# Fitting a helical minibinder to the beta sliding clamp

The starting design is a 64-residue minibinder that lays two helices against the beta sliding clamp, the ring that holds bacterial DNA polymerase on DNA. All structures and effects described here come from computation, not from experiment.

Target sequence: MKLTIERAALLKALGHVQSVVERRNTIPILSNILLSAEGDRLSFSATDLDMEIIDEGFAQIDVPGQITAPAHTLYEIVRKLPDGADVSLSFSGDDPRLVIQAGRSRFNLPVLPAGDFPVMSSDGLSSRIAVDTNELIRLIDKTRFAISTEETRYYLNGLYVHTVNEGGETKLRAVATDGHRLALAEMPAPEGAVGIPGVIVPRKTIAEARRLMESAGETVDLQVSPQKVRFEFGAAALTSKVIDGAFPDYMRVIPRDNAKILTLDNDLFAKAVDRVATISAEKSRSVKLAVEPGRITLTVRNMEAGQAVEEVEVDYDGEPFEIGFNARYLLDVCGQIAGPQAEFRFADPASPTLVVDPVDPGVKYVLMPLRV

Starting binder: REEVTDEEVEDLRERVEWIREVLEEGDNNGSLTDDQRSYHTFFLELAEDELEDVLEERRRRRRR

In silico complex, binder last:
Amino acid sequence: MKLTIERAALLKALGHVQSVVERRNTIPILSNILLSAEGDRLSFSATDLDMEIIDEGFAQIDVPGQITAPAHTLYEIVRKLPDGADVSLSFSGDDPRLVIQAGRSRFNLPVLPAGDFPVMSSDGLSSRIAVDTNELIRLIDKTRFAISTEETRYYLNGLYVHTVNEGGETKLRAVATDGHRLALAEMPAPEGAVGIPGVIVPRKTIAEARRLMESAGETVDLQVSPQKVRFEFGAAALTSKVIDGAFPDYMRVIPRDNAKILTLDNDLFAKAVDRVATISAEKSRSVKLAVEPGRITLTVRNMEAGQAVEEVEVDYDGEPFEIGFNARYLLDVCGQIAGPQAEFRFADPASPTLVVDPVDPGVKYVLMPLRV
Amino acid sequence: REEVTDEEVEDLRERVEWIREVLEEGDNNGSLTDDQRSYHTFFLELAEDELEDVLEERRRRRRR
Repeated sequence: MKLTIERAALLKALGHVQSVVERRNTIPILSNILLSAEGDRLSFSATDLDMEIIDEGFAQIDVPGQITAPAHTLYEIVRKLPDGADVSLSFSGDDPRLVIQAGRSRFNLPVLPAGDFPVMSSDGLSSRIAVDTNELIRLIDKTRFAISTEETRYYLNGLYVHTVNEGGETKLRAVATDGHRLALAEMPAPEGAVGIPGVIVPRKTIAEARRLMESAGETVDLQVSPQKVRFEFGAAALTSKVIDGAFPDYMRVIPRDNAKILTLDNDLFAKAVDRVATISAEKSRSVKLAVEPGRITLTVRNMEAGQAVEEVEVDYDGEPFEIGFNARYLLDVCGQIAGPQAEFRFADPASPTLVVDPVDPGVKYVLMPLRV
Repeated sequence: REEVTDEEVEDLRERVEWIREVLEEGDNNGSLTDDQRSYHTFFLELAEDELEDVLEERRRRRRR
């Protein structure tokens, strides 16, 4: 294998694929990137056995071939090379090392055989569905905070992606919950999305896909099967196993008849919650809301650290009541409101609260209250 | 991973008990709609599963 590639192209592709490689691997080849030189392209592949990221770049290929090299070390070397450098990569059977040369700099890395590198099949995936990149980013950004990090309930450790038909309109919807809160975002279903299986996309996959979307064009191609999901970001692609399990019947928990409607300035409210929560012990984190016409009073009590109280003006004209929430969960939802105002819909102090964004009707948030 | 604290376990127990009380009181006085019963049942099941998992993890650590 012998080739020359521009540093910028090499760095971009390595940056895309090396992030899937775990810092520690019991199987040594999983620490490596597969490099494949053929035609006028250098191809890159990395995997953790559950997910695969591939990319490619234009290169002058003098001798075709394949080898695997240490992912993080190769990436760091290329990152430190001068801007505009041409990078020579070579490997010969006489010395089992990848030689990297740019100007006066020369490096040798240990290699492992390409034949030992795991391959992830894309068999059984659907036709390609072109999804608007900004809409897909929105679906992820509005919901990913609610993905559970508790490992024993695997069916909650991802983003549930499926289509729904409501009022004769088909939507592509993303849902996450950890059992304390729920986040939902949707978009008009792209052409060809009807009939895809609902799948739970793992949290790590969502993080990597979201990062790769920053380099994508106007659309991302999506393919779905009951076992796998694939995202194509131009030359870069991500293929992942989905979580094997049933996502909870979340539609049952979205309140439809909450009659106590409160509208507030989202930024002012979030800052007030953050201030009063300063005295919360890590243990408690609860905030009591005393809601009355035109006003809420936020109260946090900590037996050891004291009490915080702050009043916030709101648009509310119903009966007074008190309700408690986790301060972190309030702040997480407020961080996702795009408009200047948030709308809270309450039923009673023990029932789920619905939070909506008046400028983005395609998002819904459900918060379970705390006993106060 | 950090250990689950006694306070965190107690908070989960109180959450489970509170949802049970809401469902029981609603059944006794007929104050819950079918939708309200449905979403309280949903959250109860998730809270009970979470509590069970946390208690099993604590048992495993204490037996080591």

On the binder's first helix, R15 reaches target G179, H180 and M368, W18 lies along target P369, L370 and R371, and E21 forms a salt bridge with R371. On the second, Y39, F42 and F43 gather around target V253, while E50 meets target R153 and H180. Each mutant is built on and compared with the current lead, at first this design. All changes are in the binder.

## E21K and F42Y

What happens when E21K is combined with F42Y? The mutant ranks far worse. The model cannot place it reliably, so its contacts are unknown. Lysine puts a positive charge where glutamate paired with target R371, and tyrosine adds a hydroxyl to a ring nestled against target P248, D249, Y250 and V253. Either could be responsible.

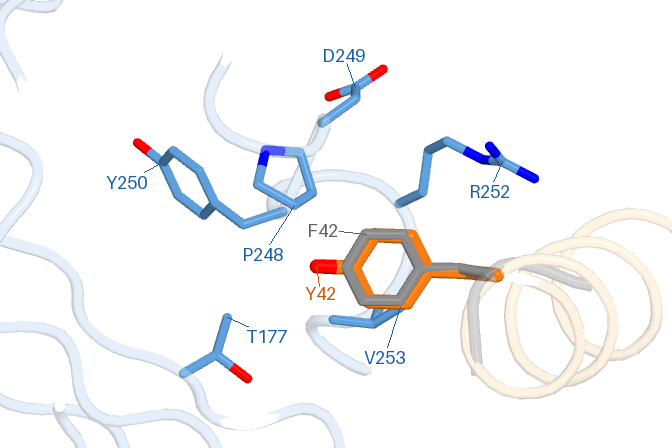
F42Y near target P248, Y250 and V253, with the old side chain in gray, the new one in orange and target residues in blue. Only one of the repeated predictions is pictured each time, with dashes for its possible hydrogen bonds; the text follows the consensus of the predictions, so the two can differ.

## R15E

How does reversing a charge with R15E play out? Predicted affinity is about the same, and the current lead stays. Arginine hydrogen-bonds to the backbone of target G179 and rests against H180 and M368, whereas glutamate hydrogen-bonds to H180. A positive charge seems unnecessary here.

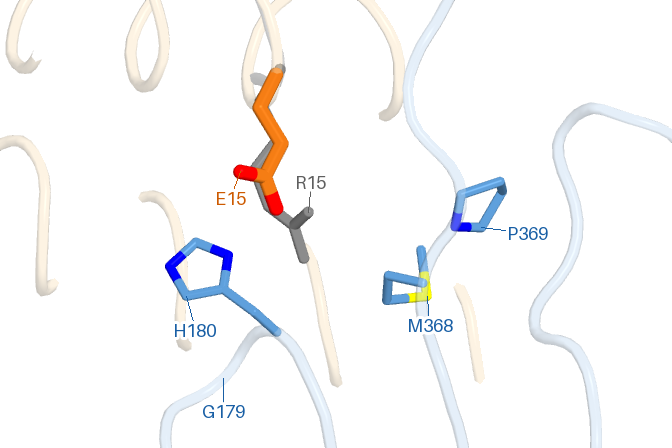
R15E beside target G179, H180 and M368.

## R1G, E21D, S38I and Y39I

What do R1G, E21D, S38I and Y39I do together? The ranking hardly moves, and none is kept. Position 1 loses its salt bridge to target E151, and the shorter D21 scarcely reaches target R371. I38 trades hydrogen bonds to target R252 for nonpolar contact, while I39 stays against target V253 and P352, adding P255 but losing S351. Gains and losses may cancel.

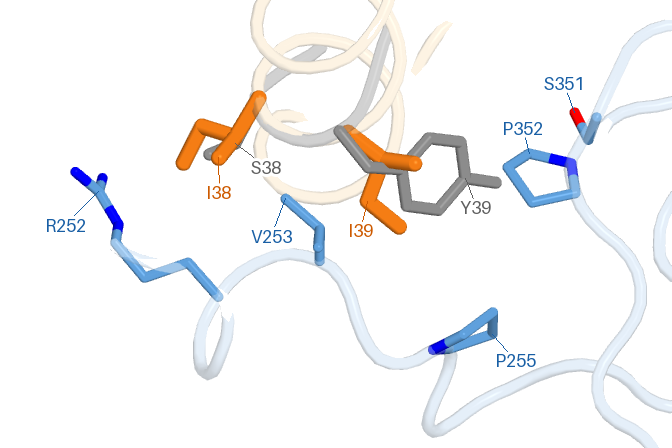
S38I and Y39I among target R252, V253, P255 and P352.

## W18F and F42W

How does the binder fare with W18F and F42W? It is less likely to bind, by the model, and is set aside. The smaller F18 keeps target A350 and R371 but loses P349, P369 and L370. The larger W42 gives up target Y250, reaches T177 and R252, and hydrogen-bonds to the D249 backbone. This mutant cannot separate the two effects.

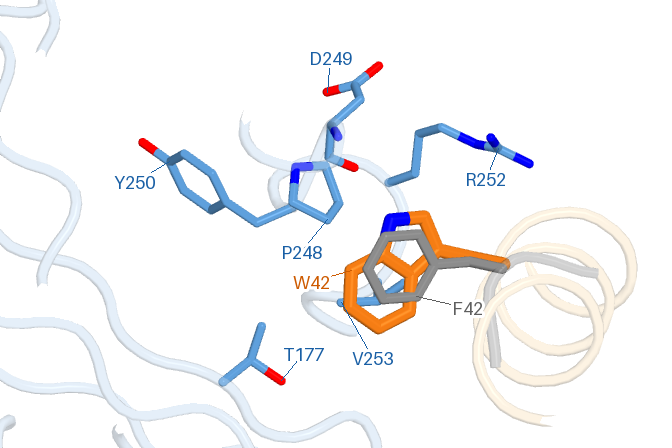
F42W with target T177, P248, D249, R252 and V253.

## D49E

Does one extra methylene, in D49E, make a difference? Predicted affinity is higher, and this becomes the current lead. On the second helix, aspartate only grazes target Y155, but glutamate hydrogen-bonds to it. The backbone of binder L46 also gains a hydrogen bond to target R153. Since the charge is unchanged, reach is the likely explanation.

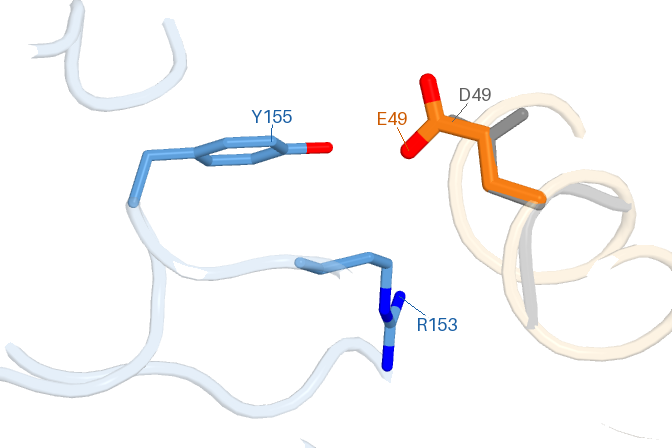
D49E next to target R153 and Y155.

## T5D and F43Y

What follows from T5D and F43Y? The mutant ranks worse and is dropped. Position 5, in the opening loop, stays clear of the target either way. Y43 keeps target G179, P352 and M368 but loses V253, and its hydroxyl gains no hydrogen bond. A polar group probably suits this greasy pocket poorly, though F43Y is not tested alone.

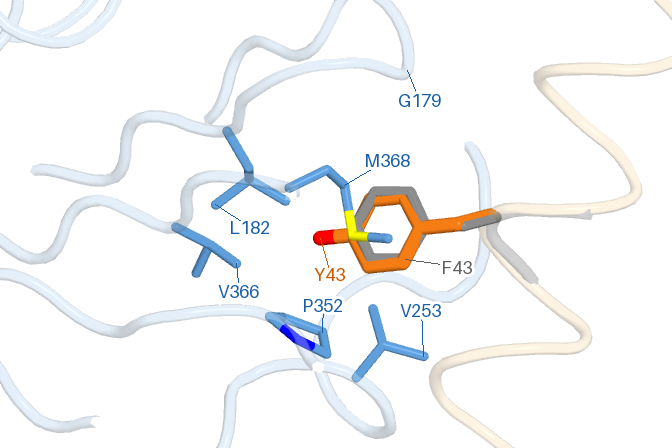
F43Y amid target G179, V253, P352 and M368.

## D11E, L12M, R15M and E50Q

Where do D11E, L12M, R15M and E50Q leave the design? Predicted affinity is far lower, so the current lead stands. Positions 11 and 12 are marginal to the interface before and after. M15 loses arginine's hold on target G179 and H180, merely brushing P369 and L370. Q50 still hydrogen-bonds to target H180 but cannot form the salt bridge that E50 makes with R153 in the current lead. Losses on both helices plausibly add up.

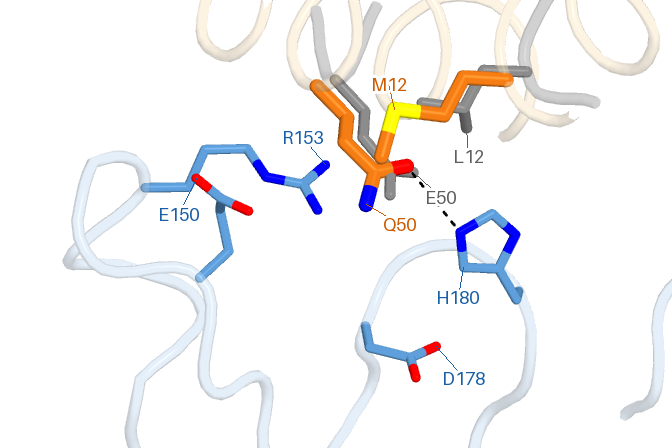
E50Q and L12M with target R153, D178 and H180.

## T5Y, E21H, Y39K and H40N

What is the effect of T5Y, E21H, Y39K and H40N? The mutant is far less likely to bind, by the model, and goes no further. Y5 remains off the interface, H21 loses the salt bridge to target R371, and N40 loses the hydrogen bond to target S351. K39 gains one to the backbone of target R252, but binder W18 slips off target P349 and P369. The damage cannot be assigned to one change.

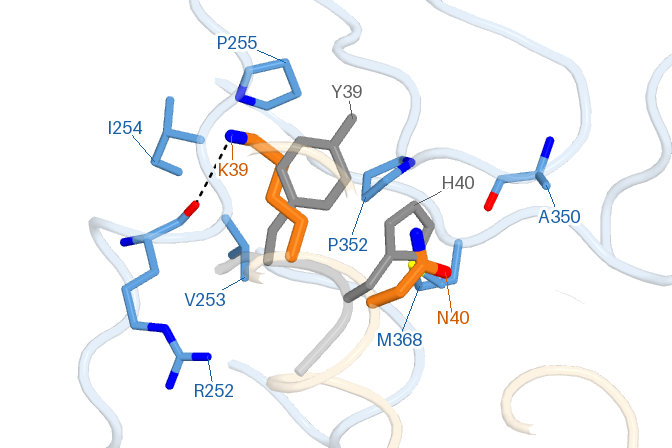
Y39K and H40N near target R252, V253, A350 and P352.

## E50Q

What does E50Q do by itself? It ranks worse, so E50 stays. Glutamine preserves the contact with target R153 and the hydrogen bond to H180, but not the salt bridge. Because the two side chains are so alike in shape, the negative charge appears to be what matters.

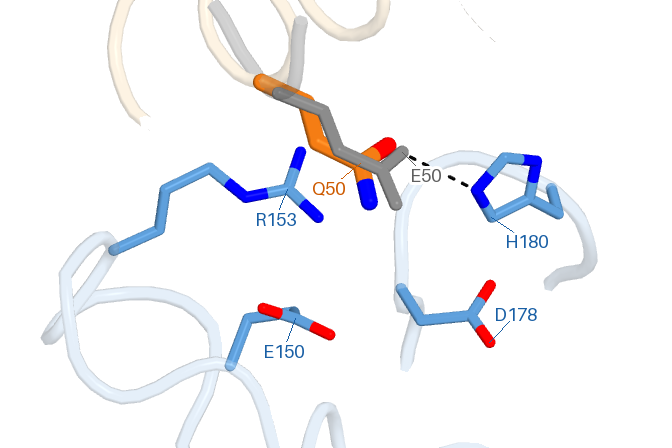
E50Q beside target R153 and H180.

## R15F

How does an aromatic ring fare in R15F? The mutant is more likely to bind, by the model, and takes over as the current lead. Phenylalanine gives up the hydrogen bond to target G179 and lies against H180 and M368. Binder I19 now also meets M368, and binder F43 reaches target V366. A ring probably covers this partly nonpolar patch better than a charged chain does.

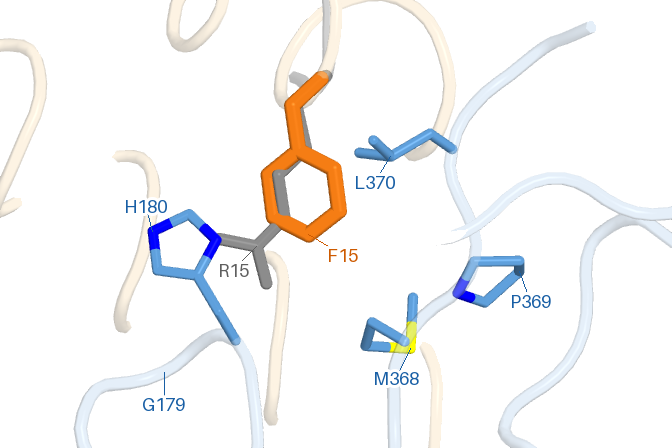
R15F with target G179, H180, M368 and L370.

## E7Q and D53G

What comes of removing two acids with E7Q and D53G? Predicted affinity is higher, and both changes carry forward. E7 has no lasting contact in the current lead, whereas Q7 rests against target E282. D53 touches target T152 but sits near the like-charged E150, and glycine leaves both almost untouched. Binder Q36 also gains a hydrogen bond to target D348. Reduced repulsion is a reasonable inference, although neither change is isolated.

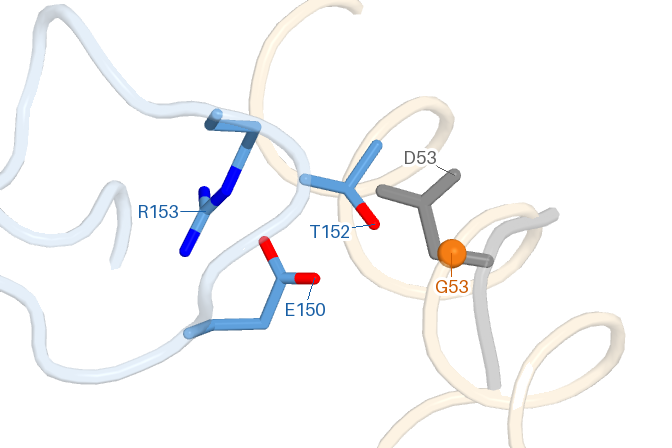
D53G near target E150 and T152.

## G53K

What if G53K puts a positive charge at that position? The mutant ranks worse, and glycine remains. Lysine regains contact with target T152 but forms no salt bridge with E150. The contacts do not explain the drop.

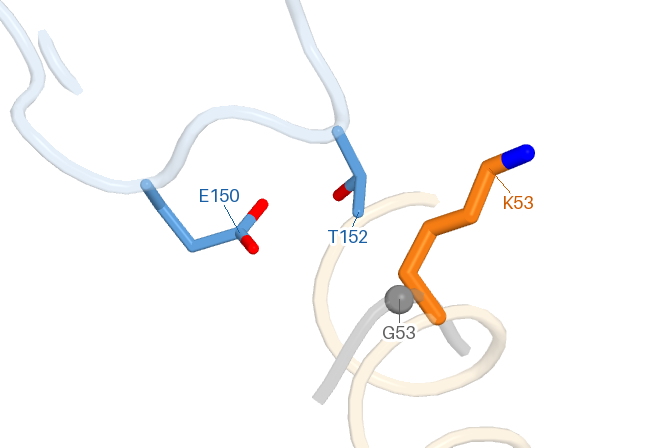
G53K beside target E150 and T152.

## R1I, T5V, E17R and E50K

How do R1I, T5V, E17R and E50K act together? Predicted affinity is lower, and all are discarded. Positions 1 and 5 stay away from the target, and R17 just skims target R371. K50 loses the hydrogen bond to target H180 and turns the salt bridge with R153 into a meeting of like charges. Given the E50Q result, it is the likeliest cause.

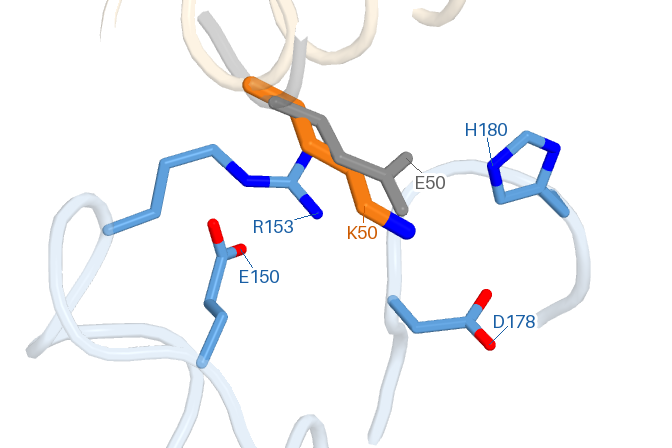
E50K with target R153 and H180.

## E17Q, W18F, S38I and Y39Q

What results from E17Q, W18F, S38I and Y39Q? The mutant ranks better and becomes the current lead. Q17 comes within faint reach of target R371. F18 loses target P349 but holds A350, P369, L370 and R371. I38 leans on target R252, which serine hardly reached, and Q39 lets go of R252 while keeping V253 and P352. Binder V22 gains contact with target A350, and binder D35 a salt bridge with R252.

The credit cannot be divided. W18F and S38I both appeared in mutants that were not kept, so a group's outcome is no verdict on each member.

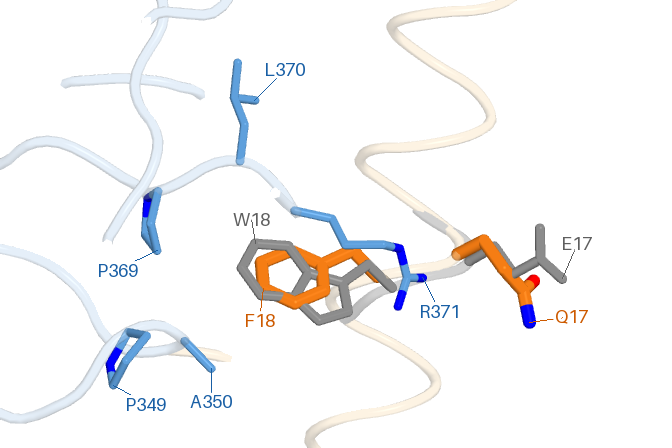
W18F and E17Q near target A350, P369, L370 and R371.

## F15Y

Does adding a hydroxyl with F15Y matter? Predicted affinity is essentially unchanged, so F15 stays. Tyrosine keeps target H180 and M368 and restores the hydrogen bond to the G179 backbone, but loses L370. The shared ring seems to count for more than the hydroxyl.

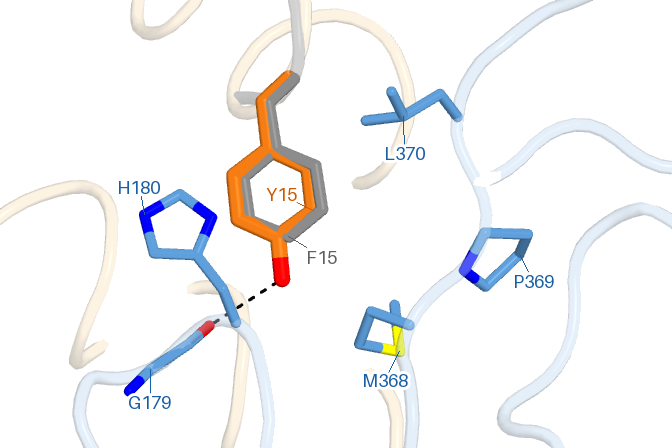
F15Y beside target G179, H180, M368 and L370.

## The resulting design

The best design overall carries E7Q, R15F, E17Q, W18F, S38I, Y39Q, D49E and D53G. It ranks far better than the start, and its interface is predicted with confidence.

Final binder: REEVTDQEVEDLREFVQFIREVLEEGDNNGSLTDDQRIQHTFFLELAEEELEGVLEERRRRRRR

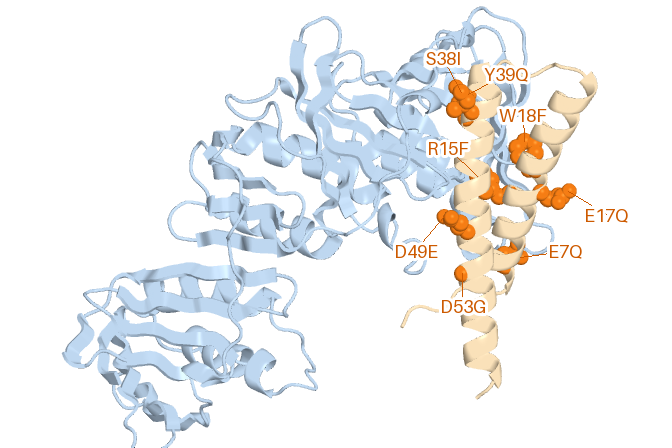
The final complex, with the target in pale blue, the binder in pale orange and side chains that differ from the start as orange spheres.

## What this target wants from a binder

The predictions favor an aromatic core. At binder position 15, phenylalanine or tyrosine covers target H180 and M368, and a ring at 18 lies along target P369 to R371. Phenylalanines at 42 and 43 flank target V253. Mutants that added a hydroxyl to either, or enlarged 42, rank worse, though each carried another change.

Around this core, the predictions favor well-placed glutamates: binder E49 to reach target Y155, E50 to pair with target R153 and, less certainly, E21 to pair with target R371. Binder positions 38 and 39 accept varied side chains, while the opening loop contributes little. Avoid neutralizing or reversing the charge at 50, and be wary of lysine or histidine at 21. At 53, near target E150, glycine is favored over lysine and possibly over aspartate.